Edits to a minibinder against CheW

The target is the purine-binding chemotaxis protein CheW from Bacillaceae.

Target sequence: MDQYVVFRLREEYFGVPIEQVHAIEKIPELTKIPQPPTYVSGMAELRGEVTTVIDLRKLLGIGEINHEHARALIVDIQGLRLGIMVDEAREVLNLDPSTIEDPPQMIGGIEKEYISGVSKQNERLLIVMNLEKVLNIKQVEEVKEVVEI

Starting binder sequence: SEEAEKLRKEIEELLSEVENEKAKEFIRKILENLEKGKFDEVLEYLKRLRNVDPIAYAKMYLLLLNSEAFPDSDKKFREFGLDPFDVFFYRQ

Co-folded model of the target and the binder:
């Protein structure tokens, strides 16, 4: 059994290995960045550090985060410390790795390239994602330029 | 209050899942101190829970983070030095 942080984007539930997530924080007021990449929402102080905040729905091309219950997942992606906004984050789930199956070509409006697998859990489908690989090489460079400003 | 009763039920549910007797003790103390409004004591027992049952700790942290019955939780956690997943982050 492995532990997964569960978060929601729109009507779908996602899981990431708990080791990829340092913390979960409420989203404070964001400081605007001039001419940012579309998926960068701004900067905020999270866990005592100024952190670049990314809208995961914009990054994945499925709209934008609904802030009503939104949370930031604090992660390291390719050496970058980021706050990843999701629509909701309330659960940690025990998941048997043997229940993880290959994903369909597309699920929840998200292409297979972003998805590590799928698992049926308690009458719902959990979409397993690897947050460490959600940014491509170009996007990593774009985020690095924001951080250096 | 409606939010306090919801949180109580969620904590009792977590308690039913836990097998470690020391962890159960700390969870009961967390609930007791929440009902008394002794939030500093809640944070202290939450820290102790982390040391004996990291999974129960992470689940309790998220219950508190997402409840209006534990106000300003994110600020309290930061000021007290708590992190929901620090015990898992360094396993690799």
């Amino acid at each position: 059994m492995d532990q997964y942080v569960v978060f929601r984007l729109r009507e779908e539930y996602f899981g990431v290995p708990i080791e990829q997530v340092h913390a979960i924080e409420k989203i404070p007021e964001l400081t605007k960045i001039p001419q940012p990449p579309t998926y960068v929402s701004g900067m905020a102080e999270l866990r005592g550090e100024v952190t670049t905040v990314i809208d995961l729905r914009k990054l994945l091309g499925i709209g934008e985060i609904n802030h009503e219950h939104a949370r930031a997942l604090i992660v390291d992606i390719q050496g970058l410390r980021l706050g990843i906004m999701v629509d909701e984050a309330r659960e940690v789930l025990n998941l048997d790795p043997s229940t993880i199956e290959d994903p369909p070509q597309m699920i929840g409006g998200i292409e297979k390239e972003y998805i590590s697998g799928v698992s049926k859990q308690n009458e719902r489908l959990l979409i397993v994602m690897n947050l460490e690989k959600v940014l491509n090489i170009k996007q990593v460079e774009e985020v690095k330029e924001v951080v250096e400003i | 209050s409606e939010e306090a009763e919801k949180l109580r039920k969620e904590i009792e549910e977590l308690l039913s899942e836990v097998e470690n007797e020391k962890a159960k003790e700390f969870i009961r103390k967390i609930l007791e101190n929440l009902e008394k409004g002794k939030f500093d004591e809640v944070l202290e027992y939450l820290k102790r829970l982390r040391n004996v049952d990291p999974i129960a700790y992470a689940k309790m942290y998220l219950l508190l983070l997402n409840s209006e019955a534990f106000p300003d939780s994110d600020k309290k956690f930061r000021e007290f030095g708590l992190d929901p997943f620090d015990v898992f982050f360094y396993r690799q």

All structures are models, and whether an edit strengthens, weakens or maintains binding is decided by computation rather than measurement.

1. F85T/Q92N is far inferior by the score to the starting design, our initial reference, and cannot be placed reliably on the target. The binder's F85 lies in a loop and contacts target V5, I18, V21, H22, A23, I24 and V92, whereas its Q92 only grazes target E19. Small, polar threonine probably cannot cover that largely hydrophobic patch, though the edits are not separated.

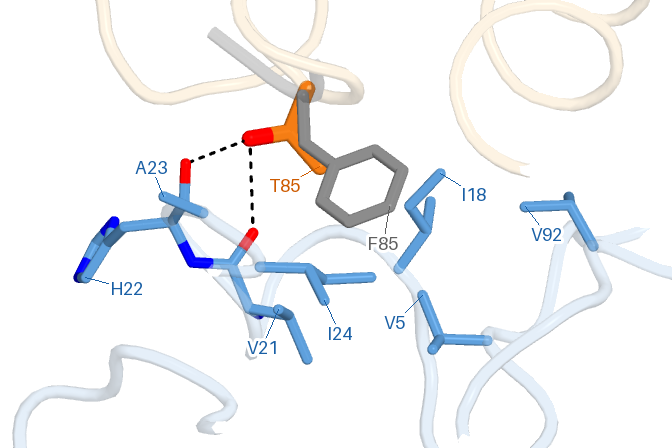
F85T beside target V5, I18, V21 to I24 and V92, with the old side chain gray, the new one orange and target residues blue. These views use one predicted model apiece and draw its polar contacts as dashes; the text goes by what most predictions agree on, which may be fewer bonds.

2. N66T/F88Y is expected to be a much weaker binder, with no dependable placement. In the reference, N66 on helix 4 hydrogen-bonds to the target's R71 and A89 backbone and touches its R90, while loop residue F88 rests against target I18. Threonine may be too short for those bonds, and tyrosine brings a hydroxyl to a nonpolar contact.

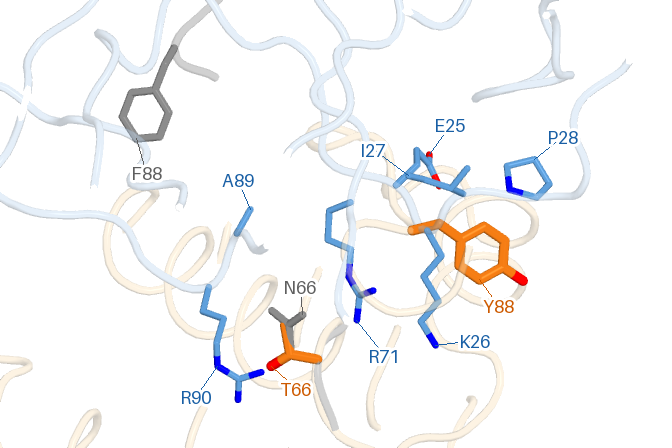
N66T/F88Y overlaid on the reference pose, with target K26, R71, A89 and R90.

3. N66Q/D74Q also scores as far inferior, and its position is uncertain. D74 on helix 5 lies against target K26, close to the like-charged E25. Neutralizing it should ease repulsion but could sacrifice attraction to the lysine. At 66, glutamine keeps the amide, though its extra carbon may spoil the hydrogen-bond geometry.

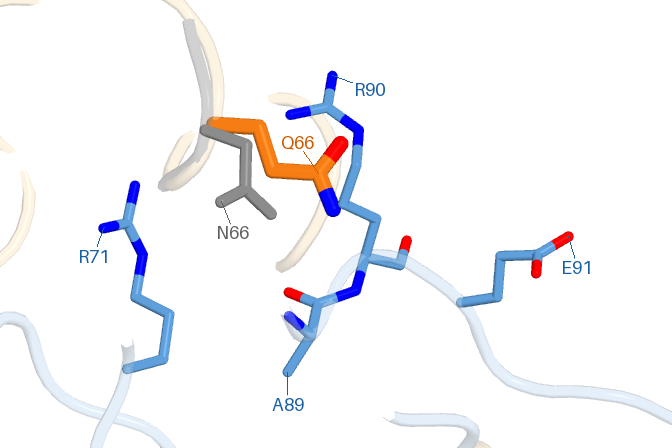
N66Q overlaid on the reference pose, with target R71, A89, R90 and E91.

4. With N66W/D83L, we expect a much weaker binder, again without a trustworthy complex. Tryptophan is bulky and cannot reproduce asparagine's hydrogen bonding, and leucine cannot make the salt bridge from binder loop residue D83 to target R47. Either loss could be responsible.

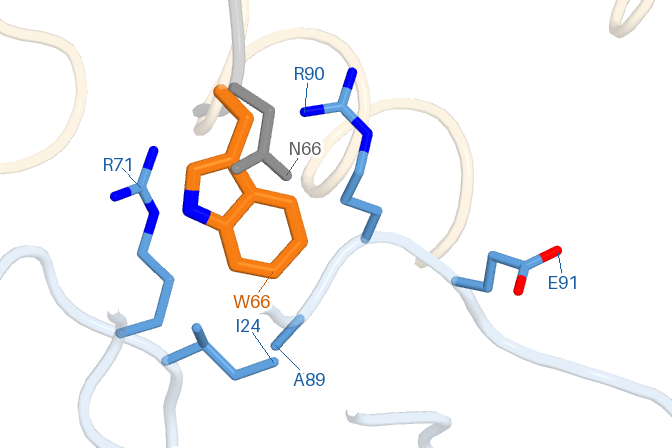
N66W overlaid on the reference pose, with target I24, R71, A89 and R90.

5. D83T/F89H is inferior by the score. Threonine removes the charge that pairs with target R47, and histidine replaces a loop phenylalanine lying against target H22. The modelled arrangement is too uncertain to say what either new side chain does.

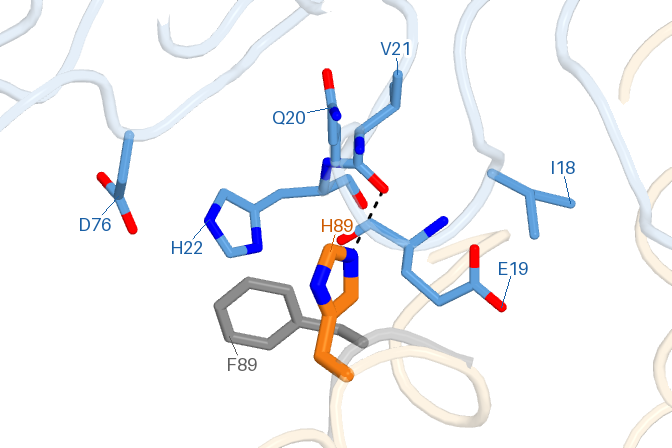
F89H with target I18, E19, V21 and H22.

6. S73D/D74Q is expected to bind much more weakly and has no convincing placement. S73 only brushes target K26, and the edits effectively shift a negative charge one position along helix 5. Both candidates carrying D74Q have fared badly, but each includes another edit, so its role is unresolved.

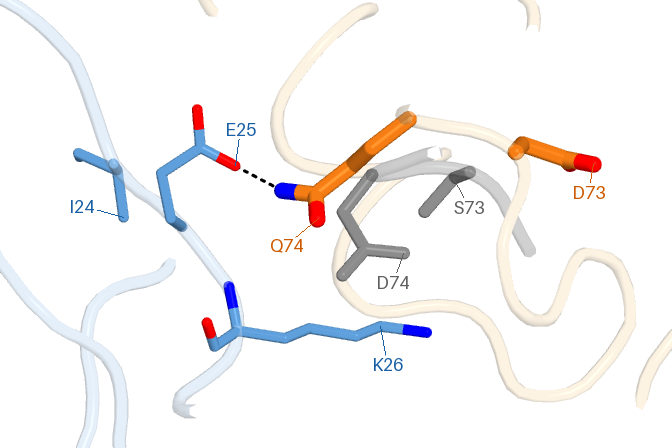
S73D/D74Q with target I24, E25 and K26.

7. A4M/F89H is superior by the score and becomes the reference. Position 4, on helix 1, makes no lasting contact before or after. H89 keeps a ring against target H22, adds contact with E19 and hydrogen-bonds to the backbone of E19 and V21, which phenylalanine's side chain cannot do. Histidine is the likelier source of the gain, which suggests that D83T was the liability in candidate 5.

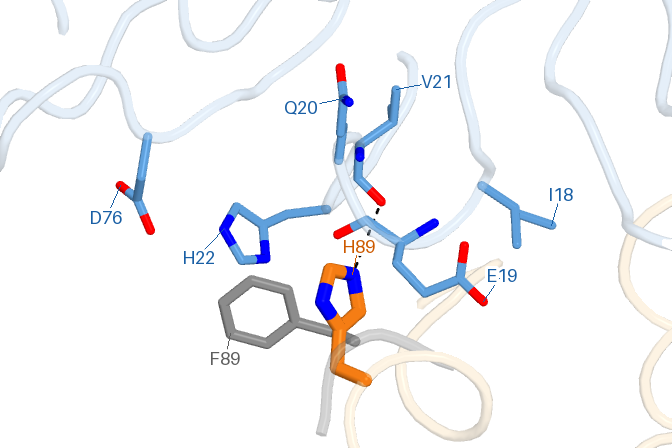
F89H among target I18, E19, V21 and H22.

8. For Y61W/P84L, the expectation is a weaker binder. Y61 on helix 4 hydrogen-bonds to target R47, and loop residue P84 sits against target A23. Both replacements contact target I24 instead, and the binder's H89 loses its bond to the V21 backbone. Extra hydrophobic bulk apparently does not repay the lost bonds, and removing proline may loosen the loop.

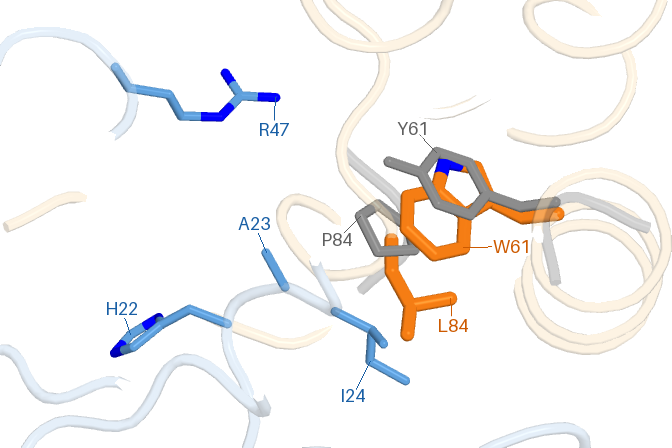
Y61W/P84L with target H22, A23, I24 and R47.

9. By the score, D83N/F85L is inferior. N83 trades the salt bridge with target R47 for a hydrogen bond to the H22 backbone, and L85 covers most of the phenylalanine's patch but misses target V92. The binder's L65 also leaves target I24, and H89 loses its bond to the E19 backbone. These modest substitutions seem to disturb the surrounding fit.

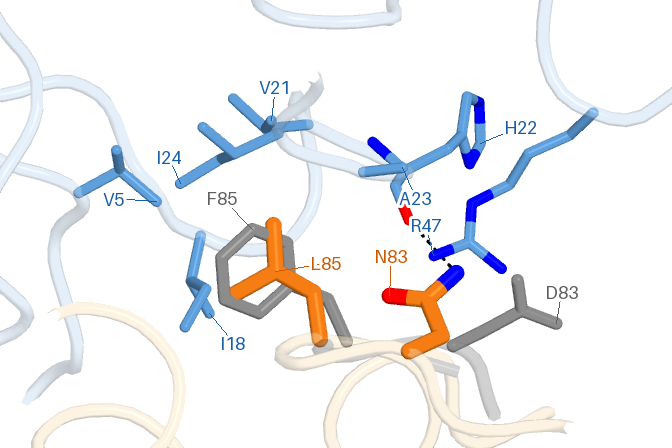
D83N/F85L with target V5, I18, V21 to I24 and R47.

10. L62A/L82I is expected to be a far weaker binder, and the model cannot settle on a position for it. L62 on helix 4 fits against target I24, R90 and E91, a space alanine would presumably leave partly empty. L82 bonds to target R47 through its backbone, which isoleucine retains, although branching near the backbone could reshape the loop.

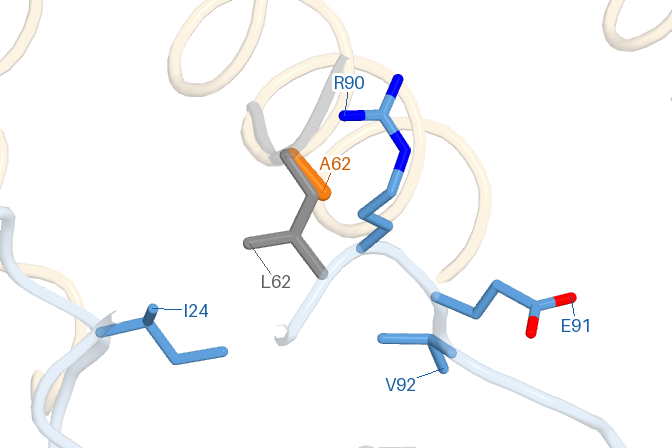
L62A overlaid on the reference pose, with target I24, R90, E91 and V92.

11. L65E/R78D comes out far inferior by the score, with no reliable complex. L65 on helix 4 leans against target I24 and K26, so glutamate would put a charge on a hydrophobic contact. R78 on helix 5 only skims target R47 in this reference, but it paired with target E25 in the starting design, and aspartate could be repelled there.

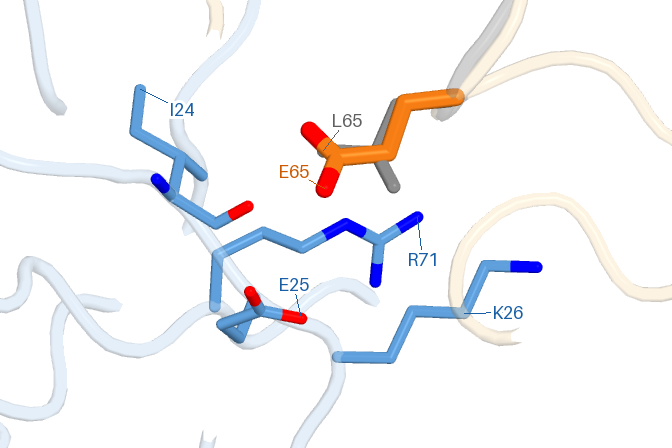
L65E overlaid on the reference pose, with target I24, E25, K26 and R71.

12. K59N/R78Y is expected to be a much stronger binder and takes over as the reference. On helix 4, N59 preserves the lysine's contact with target V92 and adds a hydrogen bond to its backbone. Y78 lies against target R47, plausibly a better partner for an aromatic ring than for another arginine. Elsewhere, F88 reaches target Q3, and the P71 backbone bonds to target K26 while S73 loses its bond there. Either edit, or both, may account for the gain.

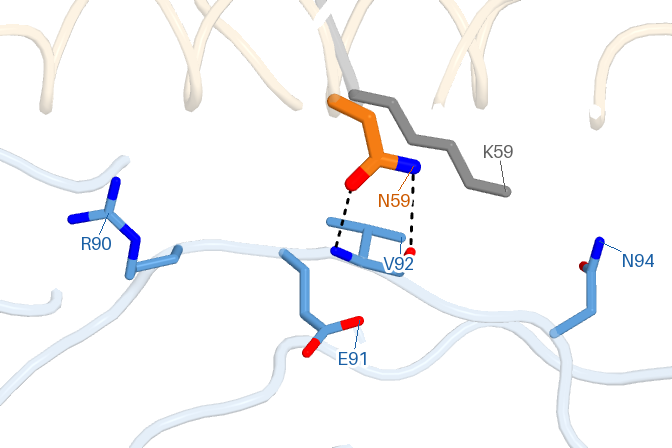
K59N beside target R90, E91, V92 and N94.

13. F85L/F88I scores as far inferior. L85 touches only target H22 and A23, abandoning the broad hydrophobic patch, and I88 gives up target Q3 and I18. H89 also loses its hold on target V21 and H22. The two aromatic rings appear to seat this loop in a way the smaller side chains do not.

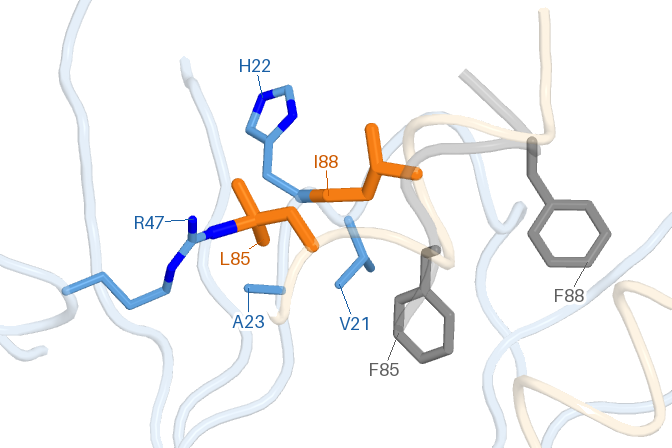
F85L/F88I with the old binder overlaid on the new pose, near target V21, H22, A23 and R47.

14. N51K/L62I is superior by the score, and both edits are carried forward. Position 51, on helix 3, stays clear of the target. I62 keeps target I24 and E91 but releases R90, which also loses its contact with binder N66 and its salt bridge with binder E10. The L65 backbone gains a bond to target R71, while P71 loses its bond to K26. These contacts do not readily explain the improvement.

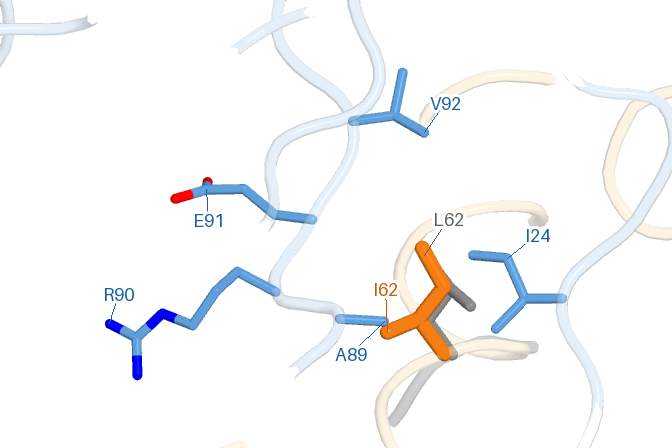
L62I with target I24, A89, R90, E91 and V92.

15. F85L/F88I, now on the updated reference, is expected to bind much more weakly. I88 retains target I18, but L85 is left with only a backbone-to-backbone bond to target H22. The binder's I55 picks up target V92, while Y61 loses its bond to R47. Neither new contact seems to replace the phenylalanine's coverage.

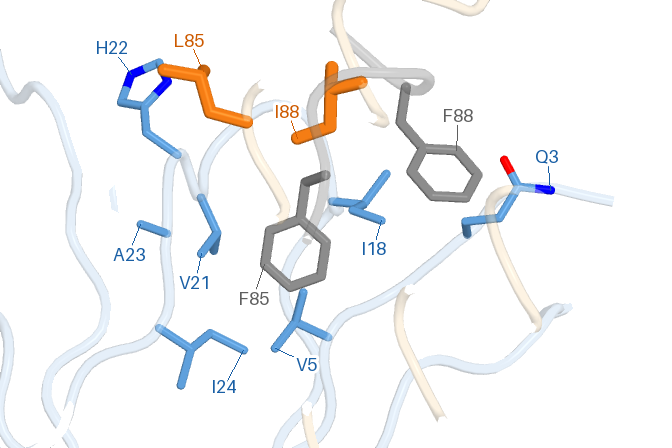
F85L/F88I with target Q3, V5, I18 and V21 to I24.

16. With I55L/F85L, the score is inferior. Residue 55, on helix 4, moves from target Q3 to V92. L85 contacts target I18, V21, H22 and I24 but misses V5, A23 and V92, and the D83 salt bridge disappears. As in candidate 9, leucine seems a partial substitute when F88 is present.

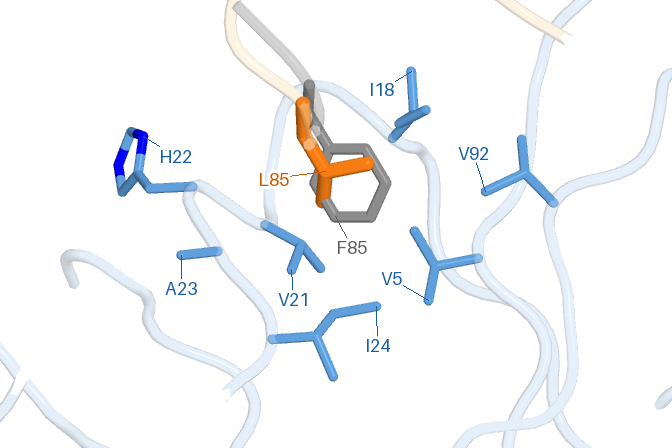
F85L with target V5, I18, V21 to I24 and V92.

17. We expect Y78R/F85G to be a far weaker binder. R78 gives up the tyrosine's contact with target R47 and scarcely reaches E25. Glycine has no side chain to fill the hydrophobic patch and makes only a backbone bond to target H22. The binder's I55 gains target V92, and F88 gains V21 while losing Q3, apparently too little to compensate.

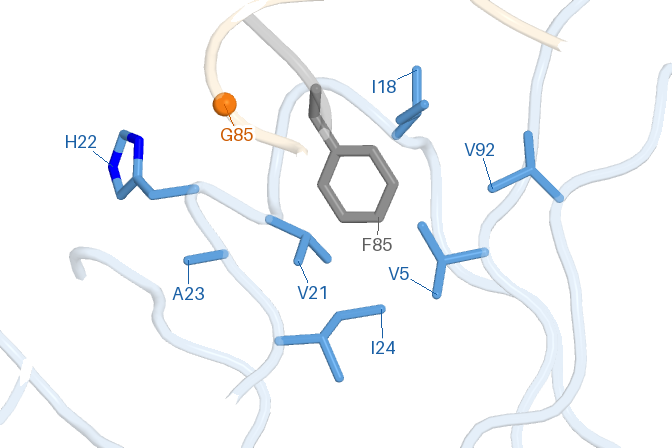
F85G with target V5, I18, V21 to I24 and V92.

18. Y61E/Y78K is far inferior by the score. Both tyrosines engaged target R47, and neither replacement keeps a persistent target contact, despite glutamate's complementary charge. P84 also leaves target A23, and F88 leaves Q3. The rings' shape and reach probably matter here, and lysine may be repelled by the arginine.

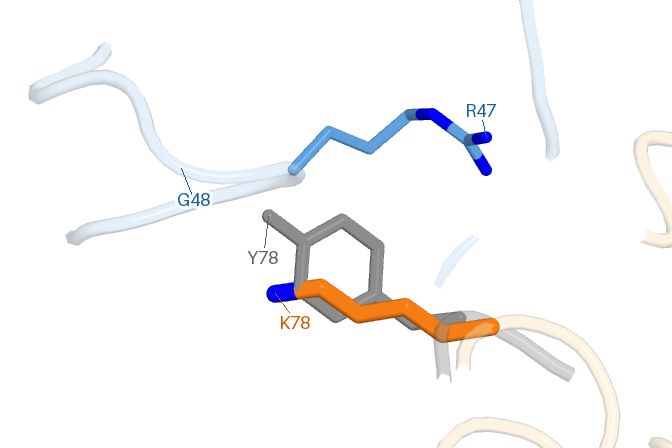
Y78K near target R47 and G48.

The best design is candidate 14, carrying A4M/N51K/K59N/L62I/R78Y/F89H. It has a confidently modelled interface and is expected to be a much stronger binder than the starting design.

Final binder sequence: SEEMEKLRKEIEELLSEVENEKAKEFIRKILENLEKGKFDEVLEYLKRLRKVDPIAYANMYILLLNSEAFPDSDKKFYEFGLDPFDVFHYRQ

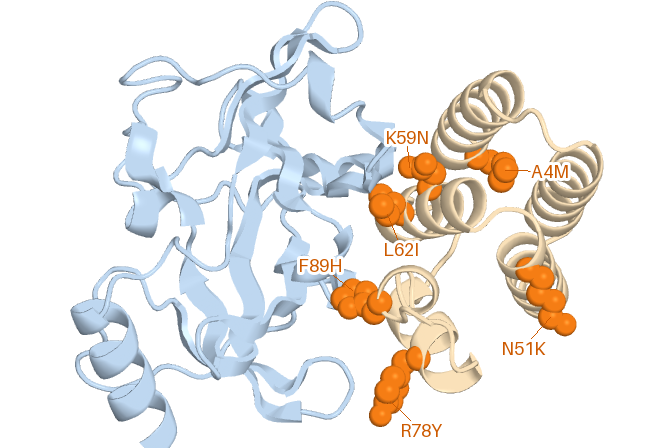
The final complex, with the target pale blue, the binder pale orange and side chains that differ from the start as orange spheres.

The predictions favor a hydrophobic center bordered by well-placed hydrogen bonds, although paired edits leave each position's contribution an inference. At the center, binder F85 covers target V5, I18, V21, A23, I24 and V92, supported by F88 against Q3 and I18 and by P84 against A23. On helix 4, isoleucine or leucine at 62 and leucine at 65 suit target I24.

At the border, the favored side chains can bond to the target's backbone: N59 to V92, N66 to A89 (and also to R71), and H89 to I18 and V21 in the final model. Target R47 is best served by a hydrogen bond from Y61, the ring of Y78 and the negative charge of D83.

The predictions argue against shrinking F85, cutting 62 down to alanine, putting a charge at 65, replacing N66, neutralizing D83 or exchanging the two tyrosines for charged residues.